Nanobody variants against a sigma-70 region 4 domain protein

A lysine of the target, flanked by two hydrophobic binder side chains and paired with an aspartate, formed the only salt bridge listed for the starting interface. The target was an RNA polymerase sigma-70 region 4 domain-containing protein from Methanobrevibacter sp., and the binder was a 125-residue nanobody. All structures and binding outcomes here were computed, and none was measured.

Target sequence: MVSNIVKLAKIALADVDRAKVVALIDCINLTNQEKEIVIKTELEGLRLYDMADNLSLSLDSISHIKQSAMRKIGVYLTQKLQ

Starting nanobody: QVQLVESGGGVVQPGRSLRLSCAASGSLSSFKIIGWYRQAPGKQRELVASIFTEFGITNYADSVKGRFTISRDNSKNTMYLQMNSLKPEDTAVYYCYASRGLLPLIFGDSDGIYWGQGTQVTVSS

Predicted structure:
């Protein structure tokens, strides 16, 4: 079930201006692992399965980390829109 | 280029309602975000309400939540702002806007954002 916060993050990360997307990610207090997973999966098209293999983490761990990152991005966007 | 034309503004007493309209010359569904800003004399422009068109998510400023409703009619390429329980502090010029992306709004970049000319709303006894 995808929350409105996560939907907002997906809209922002899908912007064609990749420099602005990277700038957005850099403005948010994400861990290095969160940044890597967001960039690879949302910008570069890797699957969560590929990230689990690349990082030697379980799929559940990758999914949890990505959900945390997407919520952080969405909260940031909600605050900036006010 | 897309043109946005607001209408429906006017002078009303506190507690009354107004509905603003914004007609677009092009398809509103081609934009990622559509919505309304307002600017009162001597104040900065304030986001009032927005629709994120892909998912139909609405967003409102805290000052208008529960009183204002943003909507659109795709068949008429028109968006609306229903303003209920109007207060004197709602007095402002209201501008509709449409943006090709969320990030131009976030970073204050005018590229890809279109604005209407504005319509005056005055709430006064």
């Amino acid at each position: 079930m995808v929350s409105n916060i996560v939907k907002l993050a997906k809209i922002a990360l899908a912007d064609v201006d990749r420099a602005k997307v990277v700038a957005l990610i850099d403005c948010i207090n994400l861990t290095n692992q969160e940044k890597e997973i967001v960039i690879k999966t949302e910008l570069e098209g890797l699957r969560l399965y590929d990230m689990a293999d690349n990082l030697s983490l379980s799929l559940d761990s990758i999914s949890h980390i990505k959900q945390s990152a997407m919520r952080k991005i969405g909260v940031y966007l909600t605050q900036k829109l006010q | 280029q897309v043109q946005l034309v607001e209408s429906g503004g006017g002078v009303v007493q506190p507690g009354r309602s107004l509905r603003l309209s914004c007609a677009a010359s092009g398809s509103l569904s081609s934009f990622k975000i559509i919505g309304w800003y307002r600017q009162a004399p001597g104040k900065q422009r304030e986001l009032v309400a927005s629709i994120f068109t892909e998912f139909g998510i609405t967003n409102y400023a805290d000052s208008v939540k529960g009183r204002f409703t943003i909507s659109r009619d795709n068949s008429k390429n028109t968006m609306y702002l229903q303003m209920n329980s109007l207060k004197p502090e709602d007095t402002a010029v209201y501008y509709c806007y449409a943006s090709r992306g969320l990030l131009p709004l976030i970073f204050g970049d005018s590229d890809g954002i279109y604005w209407g000319q504005g319509t005056q709303v005055t709430v006064s006894s």

Numbering ran sequentially along each chain, without an antibody scheme. The lysine was target K20, met by L103, F107 and D109 of the binder's CDR3. That loop also reached target L77 and L81, while CDR2 lay along the helix carrying target N4, K7, L8 and I11. Every substitution was made in the binder, starting from the best design so far.

The first variant was I57→P/G101→P/L103→Y. In CDR2, I57 had touched target N4 and K7; in CDR3, G101 had grazed target D15, and L103 had lain against A12, D15, K20 and V21. By the model, it was much less likely to bind. No reliable complex emerged, perhaps because the prolines constrained the loops or tyrosine was too bulky.

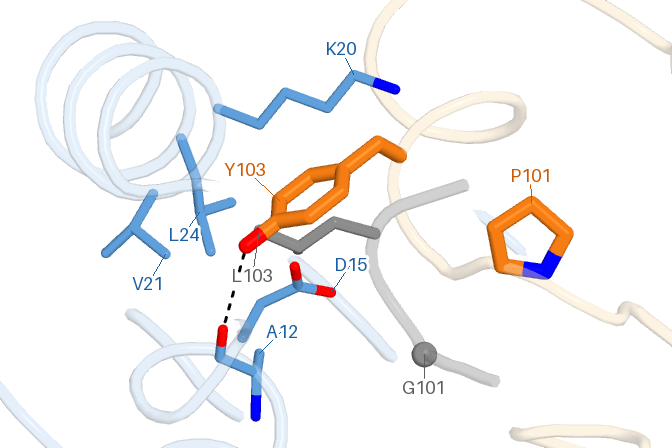
L103→Y and G101→P near target A12, D15, K20, V21 and L24, with old side chains gray, new ones orange and target residues blue. Here and below, any dashes link polar atoms that lie close in one sampled model; the description keeps to bonds found in a majority of the models.

F55→V/G101→S/P104→A replaced a CDR2 ring resting on target K7 and I11 and two CDR3 residues that only brushed D15. The model rated it more likely to bind, and it became the best design so far. V55 met target N4, K7 and L8, with a backbone hydrogen bond to N4; S101 hydrogen-bonded to D15, and A104 skimmed K20. The new hydrogen bonds may have helped, though no substitution was isolated.

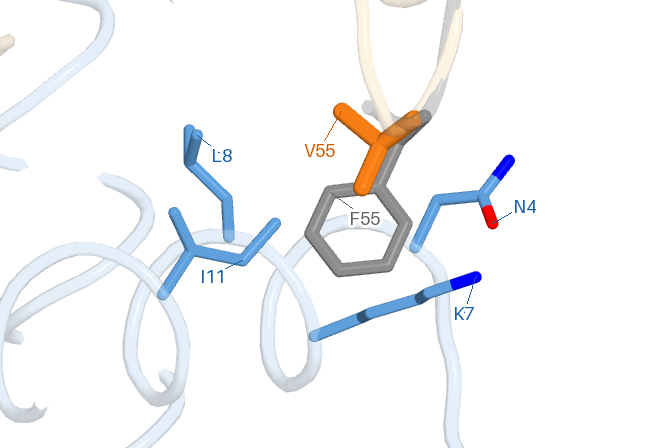
F55→V beside target N4, K7, L8 and I11, with the old binder laid onto the new pose.

In E54→W/I57→N/L103→K, CDR2 residue E54 had touched target I11, I57 had met N4 and I5, and L103 had covered D15, K20, V21 and L24. Predicted binding became much less likely, with no dependable pose. A lysine placed against target K20 and nonpolar side chains was one plausible cause.

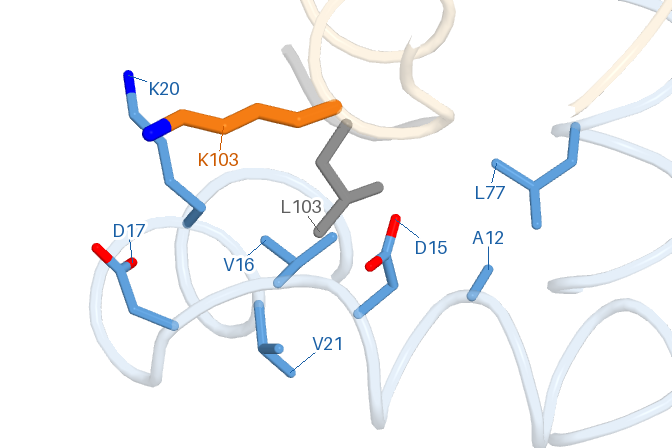
L103→K among target A12, D15, D17, K20 and V21.

I57→F/L103→V kept both sites hydrophobic, altering the residues on target N4 and I5 and around V21. This variant was less likely to bind, by the model. F57 met target N4 and L8, while V103 reached A12, K20 and L24 but not D15 or V21. Shape therefore seemed to matter as well as hydrophobicity.

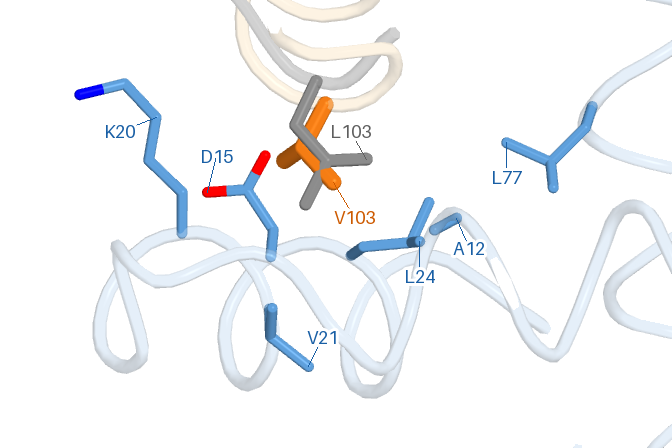
L103→V with target A12, D15, K20, V21 and L24.

L103→E/A104→T changed the same leucine and its neighbour, which had grazed target K20. The modelled likelihood of binding fell. E103 formed a salt bridge with target K20 and a hydrogen bond to the D17 backbone, T104 had no lasting contact, and S101 lost its bond to D15. The new polar contacts apparently did not repay the lost packing on V21 and L24.

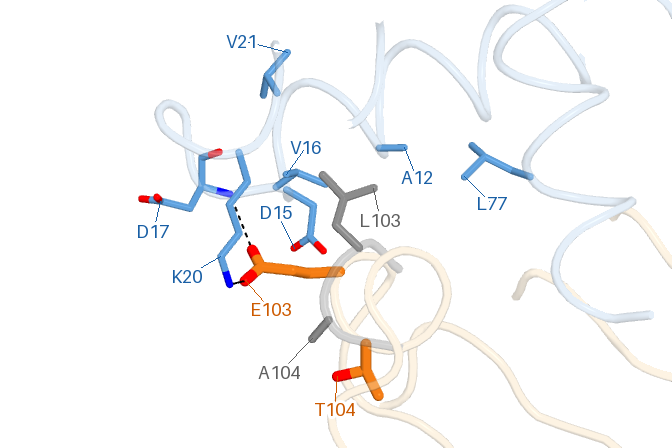
L103→E and A104→T near target D15, D17, K20 and V21.

V55→P/L103→A/F107→L altered the valine bonded to target N4, the leucine on V21 and the ring spanning K20, A23, L24 and C27. The model judged it less likely to bind. P55 only skimmed target I11, A103 kept K20 and L24, and L107 held just A23, suggesting that too much surface had been uncovered.

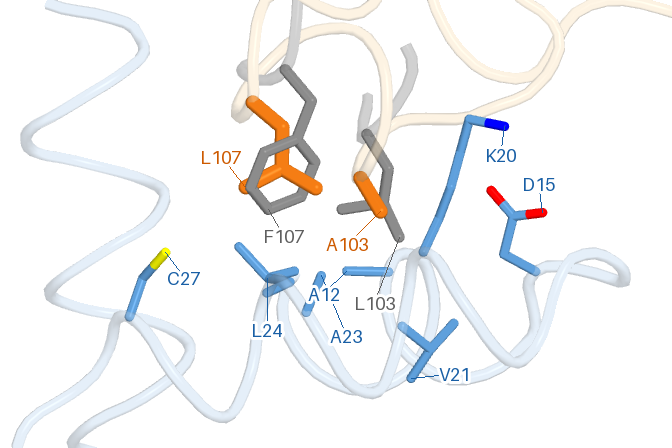
L103→A and F107→L facing target K20, V21, A23, L24 and C27.

Next came E54→S/L102→K/F107→L. E54 had touched target I11, CDR3 residue L102 had rested on L8 and A12, and F107 had spanned K20 to C27. The variant was far less likely to bind, by the model, and had no reliable pose. Burying a lysine on that nonpolar patch may have been costly.

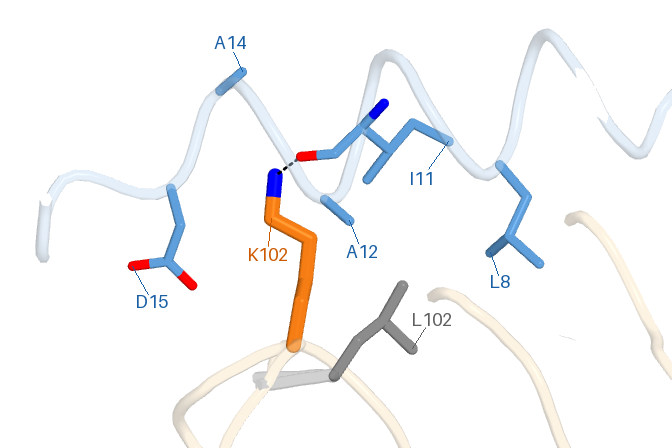
L102→K beside target L8, I11, A12 and D15.

Within CDR3, S101→P/L103→G/L105→R replaced the hydrogen-bond partner of target D15, the leucine on V21 and L24, and a leucine on L81. Its predicted chance of binding dropped sharply. All three new residues made only marginal contact, and a new salt bridge from binder K32 to target D15 apparently could not compensate.

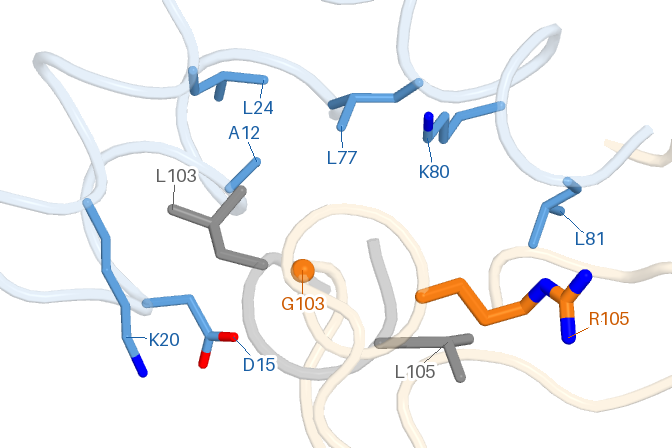
L103→G and L105→R with target D15, K20, L24, K80 and L81.

I33→W/E54→V/I57→H changed a CDR1 contact with target L81 and the CDR2 contacts with I11, N4 and I5. The model found binding much less likely and gave no trustworthy complex. Crowding by the new rings was possible, but no contacts were available to support this.

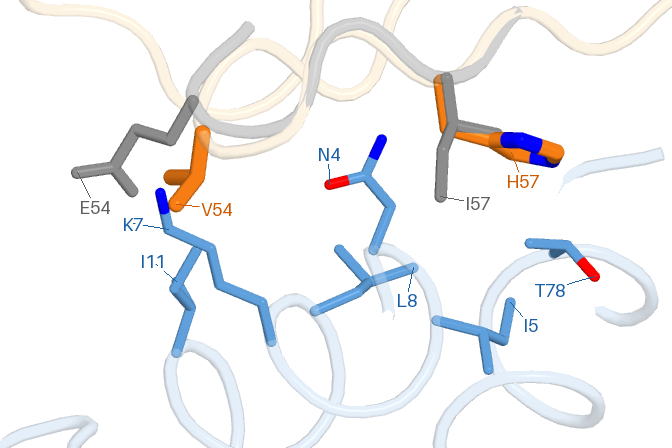
I57→H and E54→V near target N4, I5, L8 and I11, with the variant laid onto the earlier design's pose.

In V55→Q/N59→S/F107→E, V55 had met target N4, K7 and L8, CDR2 residue N59 had hydrogen-bonded to the T78 backbone, and F107 had covered K20, A23, L24 and C27. This variant was more likely to bind, by the model, and was carried forward. Q55 touched target I11, S59 grazed L81, and E107 kept only K20. Binder L102 now covered target L8, I11, A12, L77 and L81, which may have offset the missing ring.

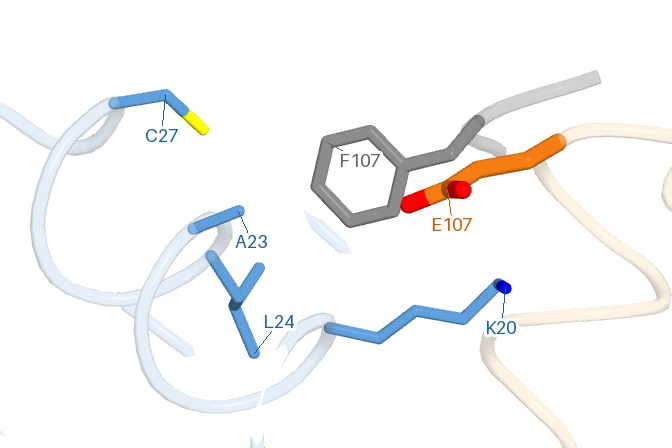
F107→E alongside target K20, A23, L24 and C27.

S59→N/L102→I/E107→F altered that broadly packed leucine, the serine near target L81 and the glutamate on K20. Binding was predicted to be much less likely. N59 still only grazed target L81 and F107 regained K20, A23 and L24, but I102 held just I11. The ring seemingly could not replace the lost leucine contacts in this setting.

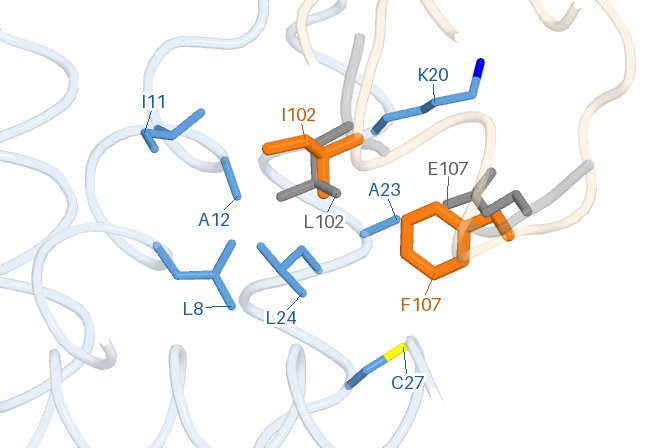
L102→I and E107→F with target L8, I11, A12, K20, A23 and L24.

I57→G/A104→G/E107→D shortened a side chain on target N4 and K7 and two at or near K20. By the model, the variant was far less likely to bind, and its pose was uncertain. Two glycines may have loosened the loops while removing packing.

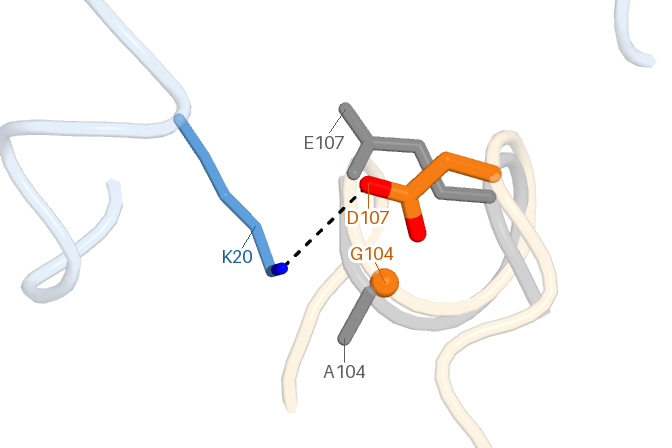
E107→D and A104→G beside target K20.

Q55→V/L102→I/E107→F changed the glutamine on target I11, the leucine spanning L8 to L81 and the glutamate on K20. The model considered it more likely to bind, making it the best design so far. V55 returned to target N4, K7 and L8, F107 covered K20, A23, L24 and C27, and I102 made only light contact. The same CDR3 pair had fared poorly with Q55 and N59, so its value appeared to depend on CDR2, here carrying V55 and S59.

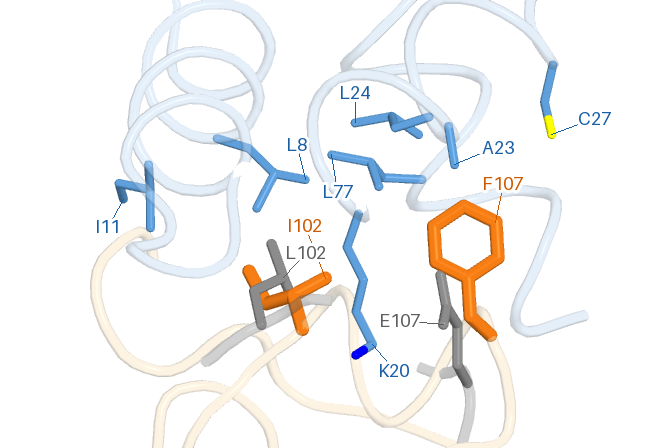
L102→I and E107→F with target L8, I11, K20, L24, C27 and L77.

In I57→V/L105→M/F107→Y, the old residues had touched target N4, I5 and L8, then L81, and the K20 to C27 patch, respectively. The computed likelihood of binding fell steeply. V57 kept only target N4, and M105 had no steady partner. Y107 touched K20 and hydrogen-bonded to the L24 backbone, but packing thinned at all three sites, a likely cause.

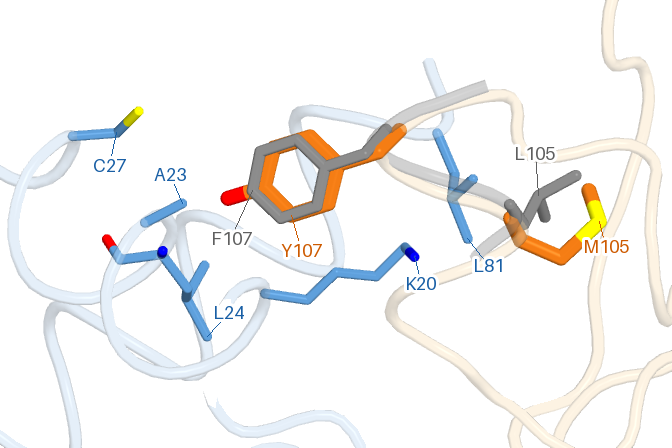
F107→Y and L105→M near target K20, A23, L24, C27 and L81.

F52→H/L103→P/F107→Q replaced the CDR2 ring on target L8, T78 and L81 and both hydrophobic residues around K20 and L24. It was much less likely to bind, by the model. No credible pose remained, probably because three large nonpolar contacts were disturbed together.

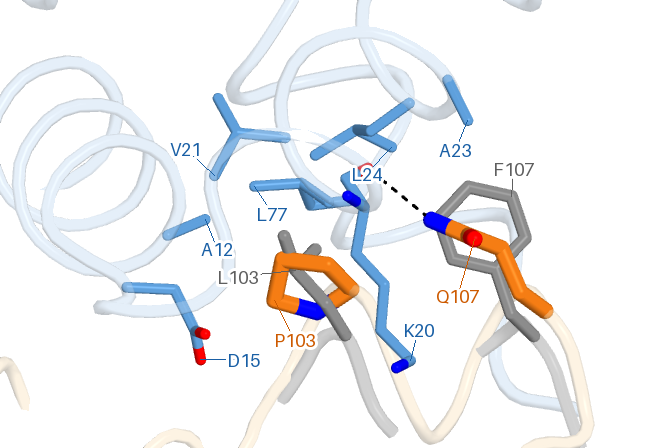
L103→P and F107→Q around target K20, V21, A23 and L24.

I33→K/I57→P/I106→H exchanged isoleucines on target L81, on N4, I5 and L8, and, in CDR3, on L77 and K80. The model made binding less likely. K33 and H106 hydrogen-bonded to the target Q82 backbone, and H106 also to Y76, while P57 only brushed L8 and T78. These polar gains apparently did not make up for the isoleucine packing.

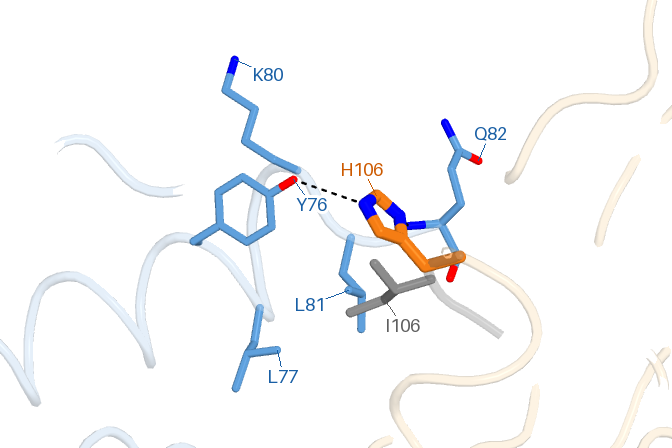
I106→H among target Y76, L77, K80, L81 and Q82.

T53→V/L105→V changed a CDR2 residue with no steady target contact and the leucine on target L81. By the model, it was more likely to bind, and both substitutions were kept. V53 still had no steady partner, V105 only skimmed target L81, and binder K32 gained I11. The contacts did not clearly explain the improvement.

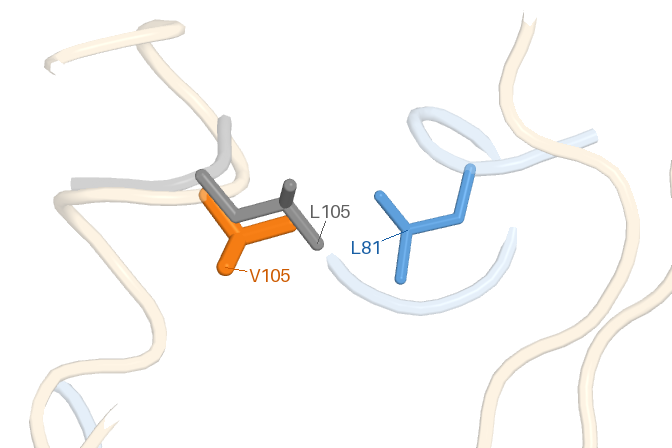
L105→V beside target L81.

In K32→G/S59→D/D109→N, CDR1 residue K32 had touched target I11, S59 had hydrogen-bonded to the T78 backbone, and D109 had paired with K20 while lying near the like-charged D17. Predicted binding became less likely. G32 lost contact, D59 bonded to target Q82 instead, and N109 touched K20 without a salt bridge. These losses may have outweighed any relief of repulsion.

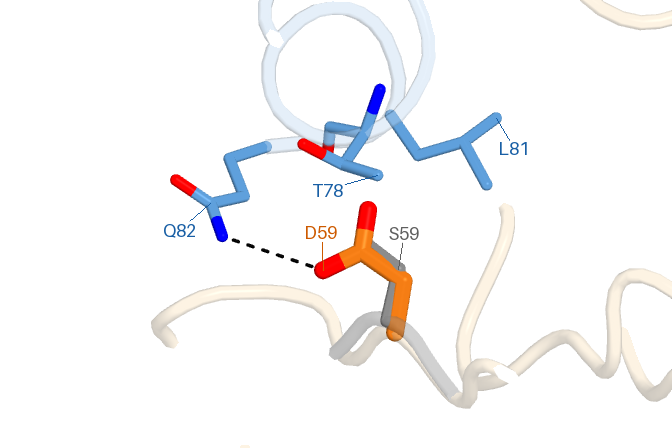
S59→D near target T78, L81 and Q82.

The best design overall carried T53→V/F55→V/N59→S/G101→S/L102→I/P104→A/L105→V. By the model, it was much more likely to bind than the starting nanobody, and its interface was confidently predicted.

Final nanobody: QVQLVESGGGVVQPGRSLRLSCAASGSLSSFKIIGWYRQAPGKQRELVASIFVEVGITSYADSVKGRFTISRDNSKNTMYLQMNSLKPEDTAVYYCYASRSILAVIFGDSDGIYWGQGTQVTVSS

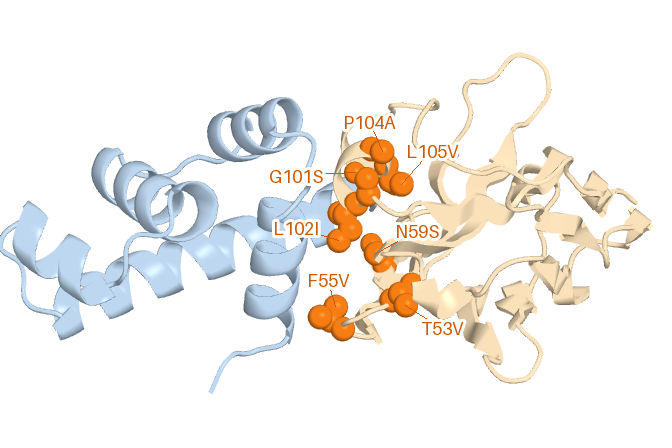
The whole final complex, with the target pale blue, the binder pale orange and side chains that differ from the start as orange spheres.

The predictions favored well-fitted hydrophobic side chains on this target's helices: binder F52 on target L8, T78 and L81, V55 and I57 along N4 to L8, L103 on V21 and L24, and I106 on L77, K80 and L81. Binder F107 suited target A23, L24 and C27, although glutamate was tolerated there alongside Q55, S59 and L102. The favored polar contacts ran from binder S101 to target D15, S59 to the T78 backbone, and D109 to K20.

Every variant that replaced binder I57 or L103 was predicted to be less likely to bind, as was every one introducing proline or glycine. The predictions also generally disfavored trading nonpolar packing for charges or hydrogen bonds. Because substitutions always came in groups, these preferences remained inferences about combinations.